Mutating a nanobody against a Sphingobium LprI-like protein

The target is the lysozyme inhibitor LprI-like N-terminal domain-containing protein from Sphingobium.

Target sequence: MPVSAYAASCDAPRNGFDNVYCFAKVYMDLDRQLNENYVALMKLLNPAQKQVLRDGQRGWIAARDKQCYRSEGNSNAVNIDCALSTTRGRIQFLSDRLAECRGTGCNLSKLGRVGDS

Starting nanobody, numbered sequentially: QVQLVESGGGSVQAGGSLRLSCAASGQIGGITYMGWFRQAPGKEREGVAALVPIFRLKYYADSVKGRFTVSLDNAKNTVYLQMNSLKPEDTALYYCAALVSLRSKSSPEPDDFYWGQGTQVTVSA

Co-folded model of the target and the binder:
Amino acid sequence: MPVSAYAASCDAPRNGFDNVYCFAKVYMDLDRQLNENYVALMKLLNPAQKQVLRDGQRGWIAARDKQCYRSEGNSNAVNIDCALSTTRGRIQFLSDRLAECRGTGCNLSKLGRVGDS
Amino acid sequence: QVQLVESGGGSVQAGGSLRLSCAASGQIGGITYMGWFRQAPGKEREGVAALVPIFRLKYYADSVKGRFTVSLDNAKNTVYLQMNSLKPEDTALYYCAALVSLRSKSSPEPDDFYWGQGTQVTVSA
């Protein structure tokens, strides 16, 4: 059961298990990047700004789940492209806010946004 | 740095139930993916169930849908496979595998994916 044999399946996924594993692998990297940007941004904020960002991030998570996640009885489904795209967008949103805080200064009205645009 | 420890395997008559556990220990930031796999003698390894916790996504092989349930106890970093209505064809060596994030930092790499030792499940007619 070597990791290398299973990891090779992501170049040519053969079944639903390969797809789920490959989604999780890609998303783990995106989630890491998201958290890194969030932590870096938090370090530059005062307590009031931290609360604004925290609330915005919680709102974004809820919006992502509403947009990409569907619960049907004991089953559930995730639109993988939706989850990847929305998360990549949020990584960029946080990167832009980080650049602002390091440059011209944190904009409180942008800091709390739930949407990426 | 992460270890997966399996338990719950054993012998049972057809129609019975078993609950497999896979406990993850070490410097774990979280479990991104957990998969249960099985391999019977003379057969290829096959996926049984998978869980992506951040989305509560559960995926099952057609042969076990409705009989097996995967779940996670976040507090214990333990994933379970509840196996009901067991059949002789469920007899196999069962493995857990997990993709975990490390608490102390490193970016995900191929060696962040871990396998358990396997536990035998035997279902007699």
């Amino acid at each position: 059961m070597p990791v290398s044999a299973y990891a090779a399946s992501c170049d040519a996924p053969r079944n639903g298990f390969d797809n789920v594993y490959c989604f999780a692998k890609v998303y783990m990297d995106l989630d890491r990047q998201l958290n890194e940007n969030y932590v870096a941004l938090m370090k530059l904020l005062n307590p009031a700004q931290k609360q604004v960002l925290r609330d915005g991030q919680r709102g974004w998570i809820a919006a992502r789940d509403k947009q990409c996640y569907r619960s049907e009885g004991n089953s559930n489904a995730v639109n993988i492209d939706c989850a990847l795209s929305t998360t990549r967008g949020r990584i960029q949103f946080l990167s832009d806010r980080l650049a602002e805080c390091r440059g011209t200064g944190c904009n409180l009205s942008k800091l709390g946004r739930v949407g990426d645009s | 740095q992460v270890q997966l420890v399996e338990s719950g395997g054993g012998s049972v008559q057809a129609g019975g139930s078993l609950r497999l556990s896979c406990a993850a220990s070490g410097q774990i930031g979280g479990i991104t993916y957990m998969g249960w796999f099985r391999q019977a003698p003379g057969k290829e390894r096959e996926g049984v169930a998978a869980l992506v916790p951040i989305f509560r996504l559960k995926y099952y092989a057609d042969s076990v849908k409705g009989r097996f349930t995967v779940s996670l106890d976040n507090a214990k970093n333990t994933v379970y496979l509840q196996m009901n209505s067991l059949k002789p064809e469920d007899t196999a060596l069962y493995y857990c595998a997990a993709l975990v994030s490390l608490r102390s930092k490193s970016s995900p790499e191929p060696d962040d994916f871990y396998w358990g030792q396997g536990t035998q499940v035997t279902v007699s007619a």

All structures and binding outcomes here are computed predictions, not measurements.

In round 1, the G30→K + A50→I variant is predicted to gain affinity for the target. In CDR1, G30 has no stable partner, whereas K30 forms a salt bridge with target D31. In CDR2, A50 reaches only target F17, and the larger isoleucine also covers V20. Charge pairing and hydrophobic burial could each contribute, and both mutations pass into the new incumbent.

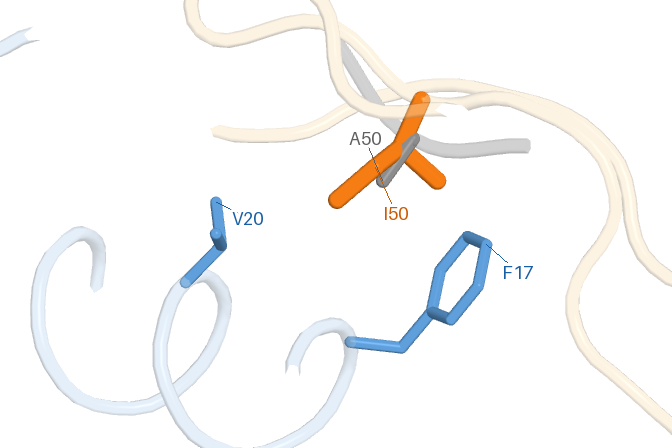
A50→I beside target F17 and V20, with the old side chain gray, the new one orange and target residues blue. Throughout, dashed lines are the polar contacts of just the one model drawn; a bond that most other predictions lack is treated as absent in the text.

After Y59→E + F113→E in round 2, the binder shows a predicted gain in affinity over the incumbent. E59 in CDR2 lies against target G16, F17 and V20, as the tyrosine did. In CDR3, F113 touches target A5, Y6 and Y21; glutamate keeps only Y21 of these, but hydrogen-bonds to it and forms a salt bridge with K25. Binder I50 and framework F37 now reach Y21 too. The new polar pairings plausibly help, and both mutations are kept.

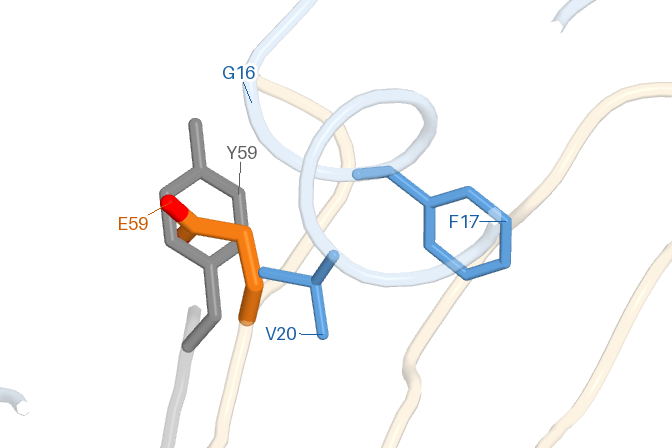
Y59→E with target G16, F17 and V20.

Round 3 changes the binder by Y33→R + F55→L, and what follows for predicted binding is severe impairment. F55 in CDR2 sits among target F23, Y27, R64, V78 and A83, of which leucine retains only F23 and Y27. In CDR1, R33 replaces a ring resting on target Y21 and A24, hydrogen-bonding to the Y21 backbone and bringing positive charge beside K25. The pose shifts and binder K30 loses its salt bridge. An underfilled site and charge repulsion may both be responsible. The incumbent stands.

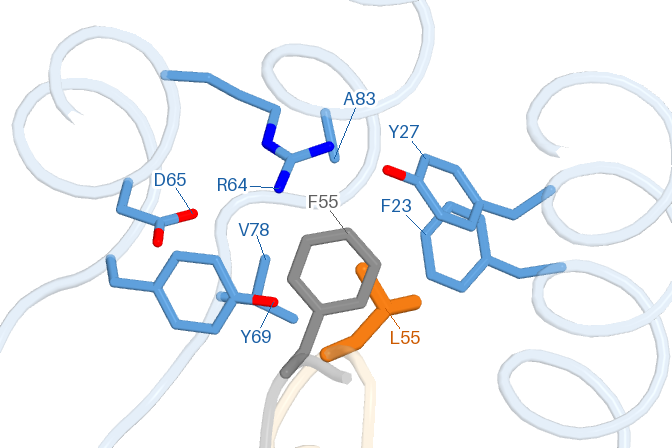
F55→L among target F23, Y27, R64, V78 and A83.

Once I54→L + F55→V is introduced in round 4, the nanobody becomes a weaker predicted binder. In CDR2, L54 keeps the contact with target Y27 and adds D31 and a backbone hydrogen bond to R64. V55, however, loses the ring's contacts with target R64, V78 and A83, probably because it is too short. The pair is discarded.

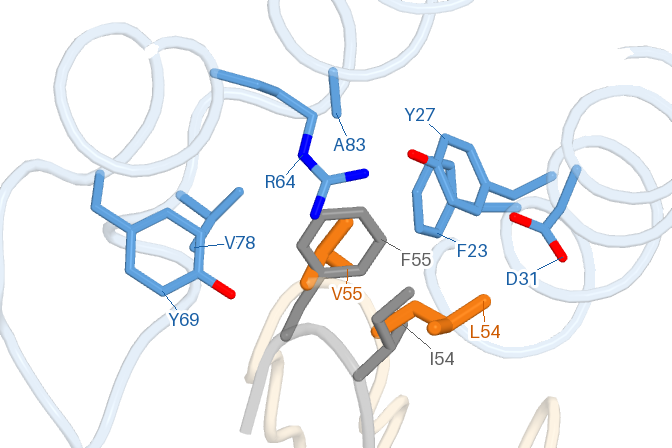
I54→L + F55→V with target F23, Y27, D31, R64, V78 and A83.

The L99→D + V100→F substitutions of round 5 reduce predicted affinity. L99 in CDR3 rests against target K25 and M28, while aspartate forms a salt bridge with K25 but leaves M28. V100 only grazes M28, and F100 finds no lasting partner. The result suggests that a charge pair here does not repay lost nonpolar contact, and neither mutation is retained.

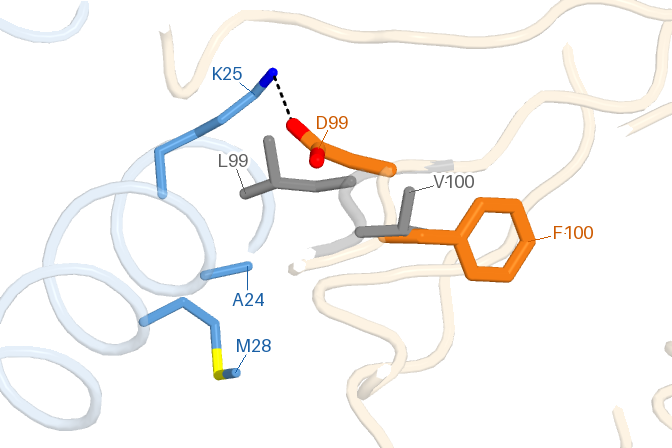
L99→D + V100→F near target A24, K25 and M28.

In round 6, the I54→L + F55→L variant is expected to lose affinity. L54 again adds target D31, and L55, like valine, misses R64, V78 and A83. A new salt bridge from binder R56 to target D65 does not rescue the design, which is dropped. The loss is smaller than in round 3, which shares F55→L, hinting that R33 carries a cost of its own.

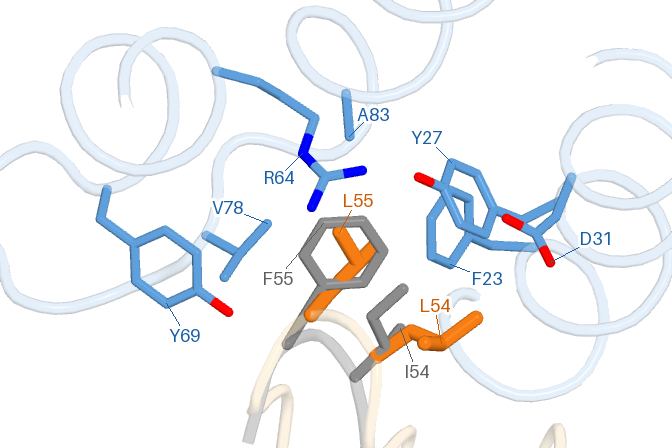
I54→L + F55→L with target F23, Y27, D31, R64, V78 and A83.

After D112→G + E113→D in round 7, the binder shows approximate parity with the incumbent in predicted affinity. Glycine at this CDR3 position gives up the salt bridge to target R32 and most contact with M28. The shorter acid at 113 lies less closely against target Y21, yet preserves the hydrogen bond to it and the salt bridge to K25. Those interactions may matter more than the R32 pairing. The incumbent is unchanged.

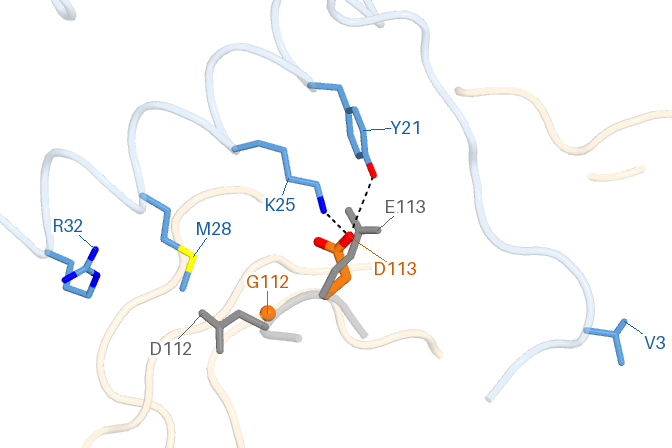
D112→G + E113→D with target Y21, K25, M28 and R32.

Round 8 changes the binder by T32→Y + I54→V, and the predicted consequence is enhanced binding. T32 in CDR1 touches target A24 and M28. Tyrosine leaves A24 but spreads across Y27, M28 and D31, and hydrogen-bonds to D31. V54 keeps the Y27 contact that isoleucine made. A broad ring with a polar tip seems suited to this mixed stretch of helix, although its effect is not isolated. Both mutations enter the incumbent.

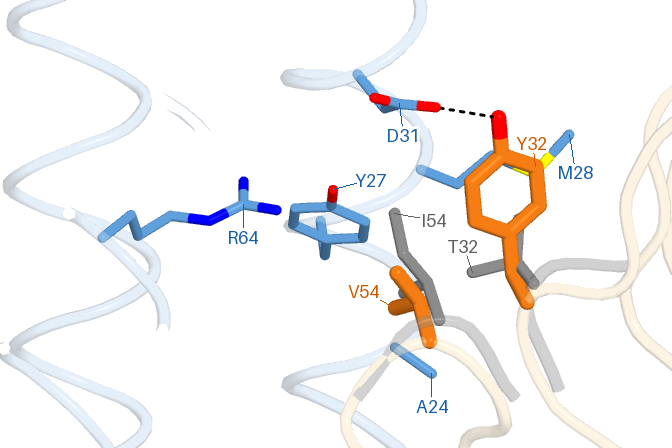
T32→Y + I54→V with target A24, Y27, M28 and D31.

With L57→E + D111→F introduced in round 9, the nanobody is modelled as a weaker binder. L57 in CDR2 meets target V20, F23 and V78; glutamate loses F23 and puts a charge on this nonpolar patch, a likely penalty. In CDR3, D111 only brushes target P2, and F111 makes no persistent contact. The pair is set aside.

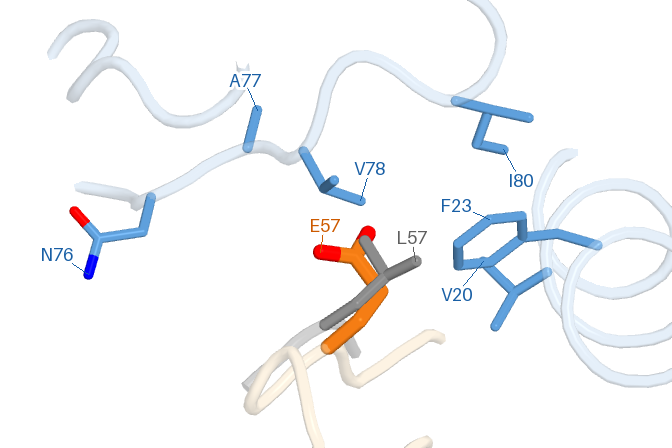
L57→E beside target V20, F23 and V78.

The K105→Y + D112→N substitutions of round 10 are roughly neutral for predicted affinity. Neither lysine nor tyrosine at CDR3 position 105 engages the target consistently. N112 stays against target M28 and replaces the salt bridge to R32 with a hydrogen bond. As in round 7, the charge at 112 appears dispensable, and the incumbent remains.

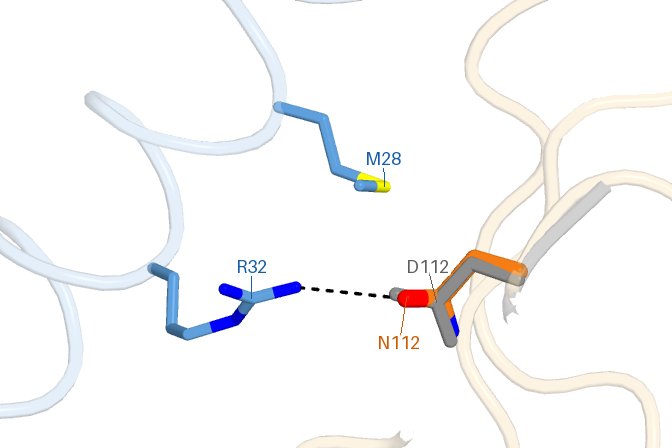
D112→N with target M28 and R32.

In round 11, the Y32→K + F55→D variant is predicted to lose a great deal of affinity. K32 forms a salt bridge with target D31 but lacks the ring's contact with Y27. D55 keeps target F23 and finds hydrogen bonds to Y69 and, through the backbone, N76, while abandoning Y27, R64, V78 and A83. Binder V54 also leaves Y27. Polar bonds seem a poor exchange for both aromatic side chains, and the variant is rejected.

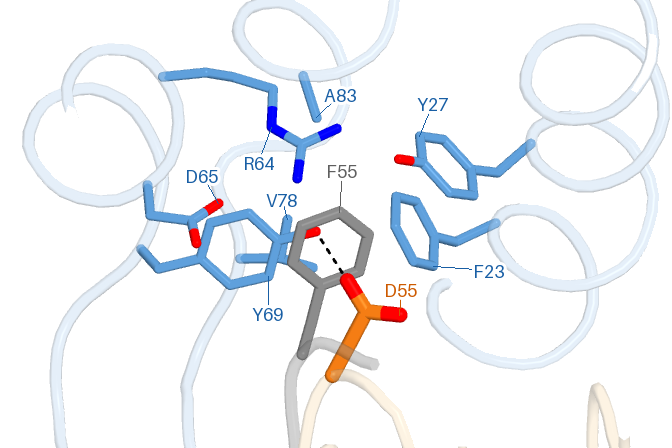
F55→D among target F23, Y27, R64, Y69, V78 and A83.

After I50→M + E59→Q in round 12, the binder shows a computed loss in affinity relative to the incumbent. I50 spans target F17, V20 and Y21, but methionine misses Y21. Q59 retains only F17, losing G16 and V20, and binder F37 separates from F17 and Y21. This hydrophobic cluster appears to loosen, through either mutation or both, and neither is kept.

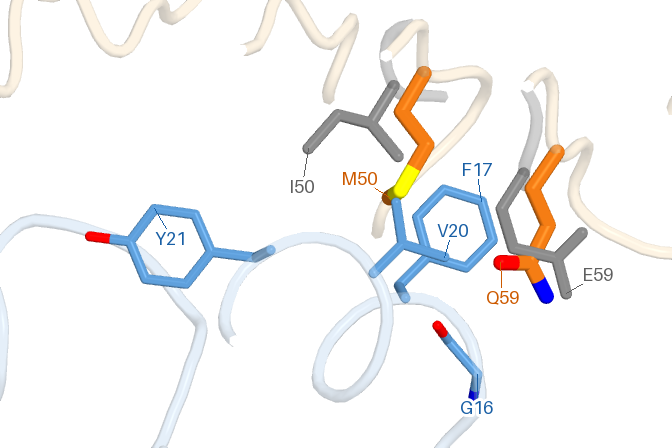
I50→M + E59→Q with target G16, F17, V20 and Y21.

Round 13 changes the binder by R56→Y + E113→M, and impaired binding is predicted. R56 in CDR2 only skims target Y69 and N76, and tyrosine holds no contact there. M113 still touches target Y21 but forfeits the glutamate's hydrogen bonds to S4 and Y21 and its salt bridge to K25. Losing that polar network is the likelier cause, and the incumbent stays.

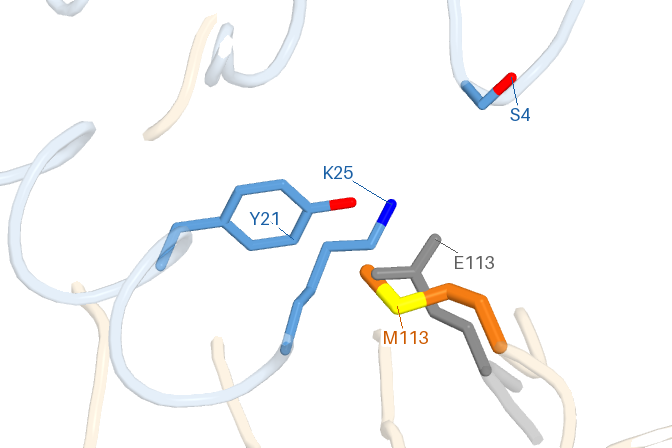
E113→M with target S4, Y21 and K25.

Once Y32→G + L99→P is introduced in round 14, the nanobody is expected to bind more weakly. Glycine loses target Y27 and D31 and scarcely reaches M28. Proline keeps M28 but loses the leucine's contacts with A24 and K25. Binder Y33 picks up K25 and M28, apparently too little to compensate for the uncovered helix surface. The pair is not carried forward.

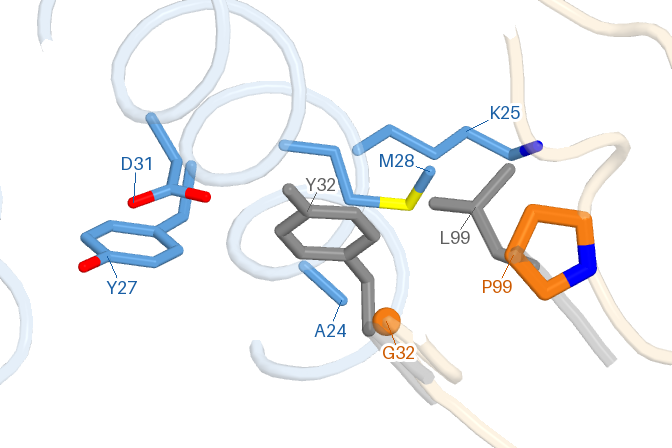
Y32→G + L99→P with target A24, K25, Y27, M28 and D31.

The I50→V + V52→I substitutions of round 15 lower predicted affinity. In CDR2, I52 makes fuller contact with target V20, F23 and A24, which valine only grazes. The shortened V50 keeps F17 and V20 but, like methionine, misses Y21. Reaching Y21 may be worth more than the added bulk at 52, unless that bulk is itself unfavorable. The incumbent holds.

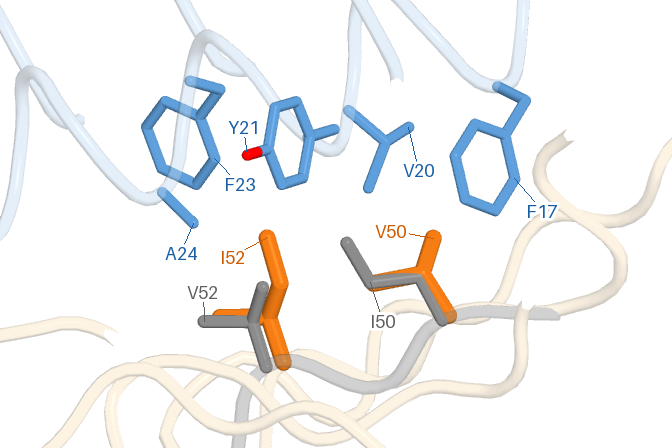
I50→V + V52→I with target F17, V20, Y21, F23 and A24.

In round 16, the Y33→F + I50→T variant is predicted to lose affinity. F33 preserves the tyrosine's contacts with target Y21 and A24 and adds V20, whereas the smaller, polar T50 keeps only F17. Binder F37 again leaves F17 and Y21, and E113 loses its salt bridge to target K25. The contacts point to threonine as the likelier cause, and both mutations are dropped.

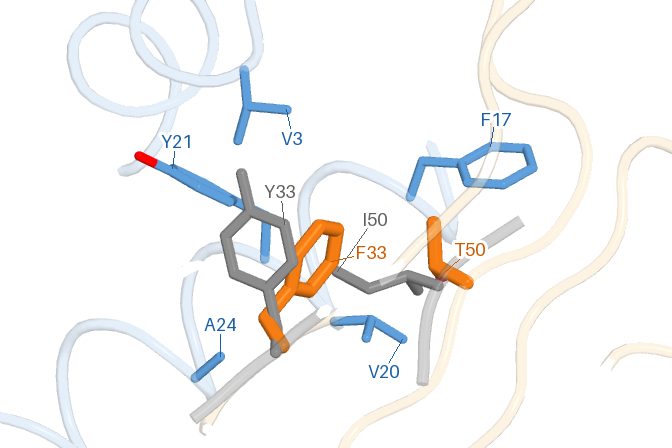
Y33→F + I50→T with target F17, V20, Y21 and A24.

After Y32→E + R56→Y in round 17, the binder shows a large predicted loss in affinity. E32 retains target M28, loses Y27 and places a negative charge near D31, where tyrosine made a hydrogen bond. Binder F55 also loses Y27, and Y56 again has no stable partner. Because R56→Y accompanies a smaller loss in round 13, repulsion and the missing ring at 32 probably account for much of this one. The incumbent is retained.

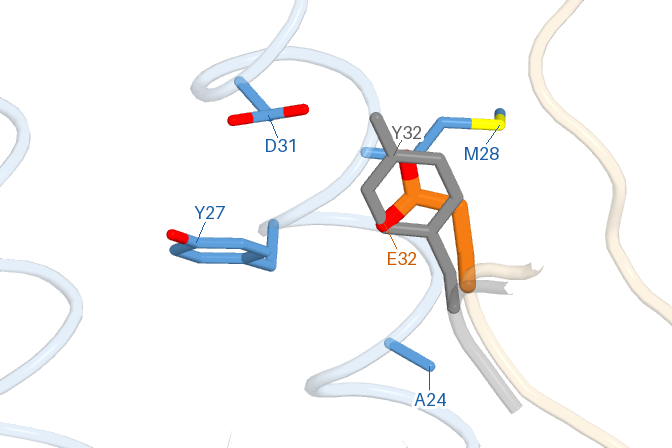
Y32→E near target Y27, M28 and D31.

Round 18 changes the binder by F55→Y + E113→R, and predicted binding is strongly impaired. Y55 keeps target F23 and A83 but trades Y27, R64 and V78 for C68 and Y69. R113 touches target Y21 without the acid's hydrogen bonds and can no longer pair with K25. The pose shifts, and binder F37 and I50 both leave Y21. The added hydroxyl, the reversed charge or both could be responsible, and the variant is discarded.

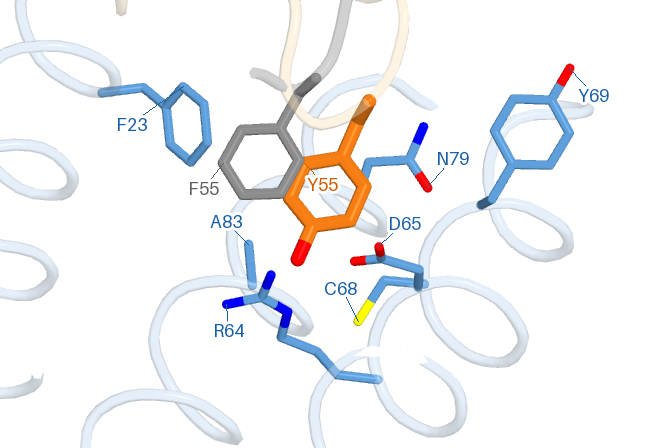
F55→Y among target F23, R64, C68, Y69 and A83.

The best design overall is the round 8 incumbent, carrying G30→K + T32→Y + A50→I + I54→V + Y59→E + F113→E. It is predicted to bind far better than the starting nanobody, and its interface is modelled with confidence.

Final sequence: QVQLVESGGGSVQAGGSLRLSCAASGQIGKIYYMGWFRQAPGKEREGVAILVPVFRLKEYADSVKGRFTVSLDNAKNTVYLQMNSLKPEDTALYYCAALVSLRSKSSPEPDDEYWGQGTQVTVSA

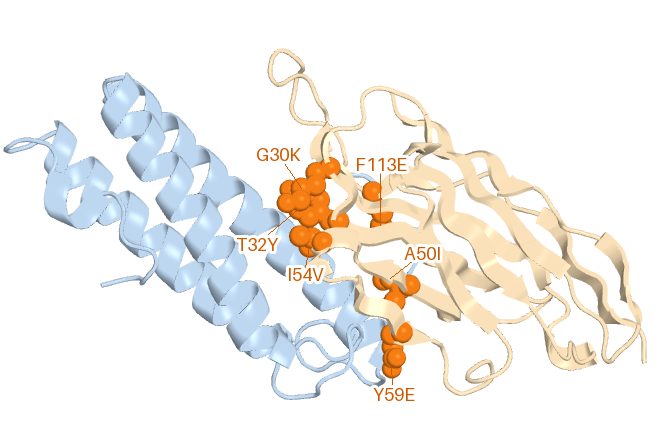
The final complex, with the target pale blue, the binder pale orange and side chains that differ from the start as orange spheres.

The predictions favor a binder that covers the target's helical face with closely fitting hydrophobic side chains, although paired mutations make each positional preference an inference. Phenylalanine is favored at binder position 55, among target F23, Y27, R64, V78 and A83, where every aliphatic, acidic or hydroxylated replacement tried accompanies a loss. Isoleucine at 50, alongside F37, suits target F17, V20 and Y21. Tyrosine at 32 covers target Y27 and M28 while hydrogen-bonding to D31. Leucines at 57 and 99 and a ring at 33 complete the nonpolar surface.

The favored charges complement the target: lysine at binder position 30 for D31, and an acid at 113 for K25 and the Y21 hydroxyl. Glutamate at 59 and valine at 54 belong to the best design without a clear individual benefit, while 105 and 112 appear tolerant. The predictions argue against an acid at 32, arginine at 33 or 113, smaller side chains at 50 or 55, and exchanging hydrophobic contact for charge at 55, 57 or 99.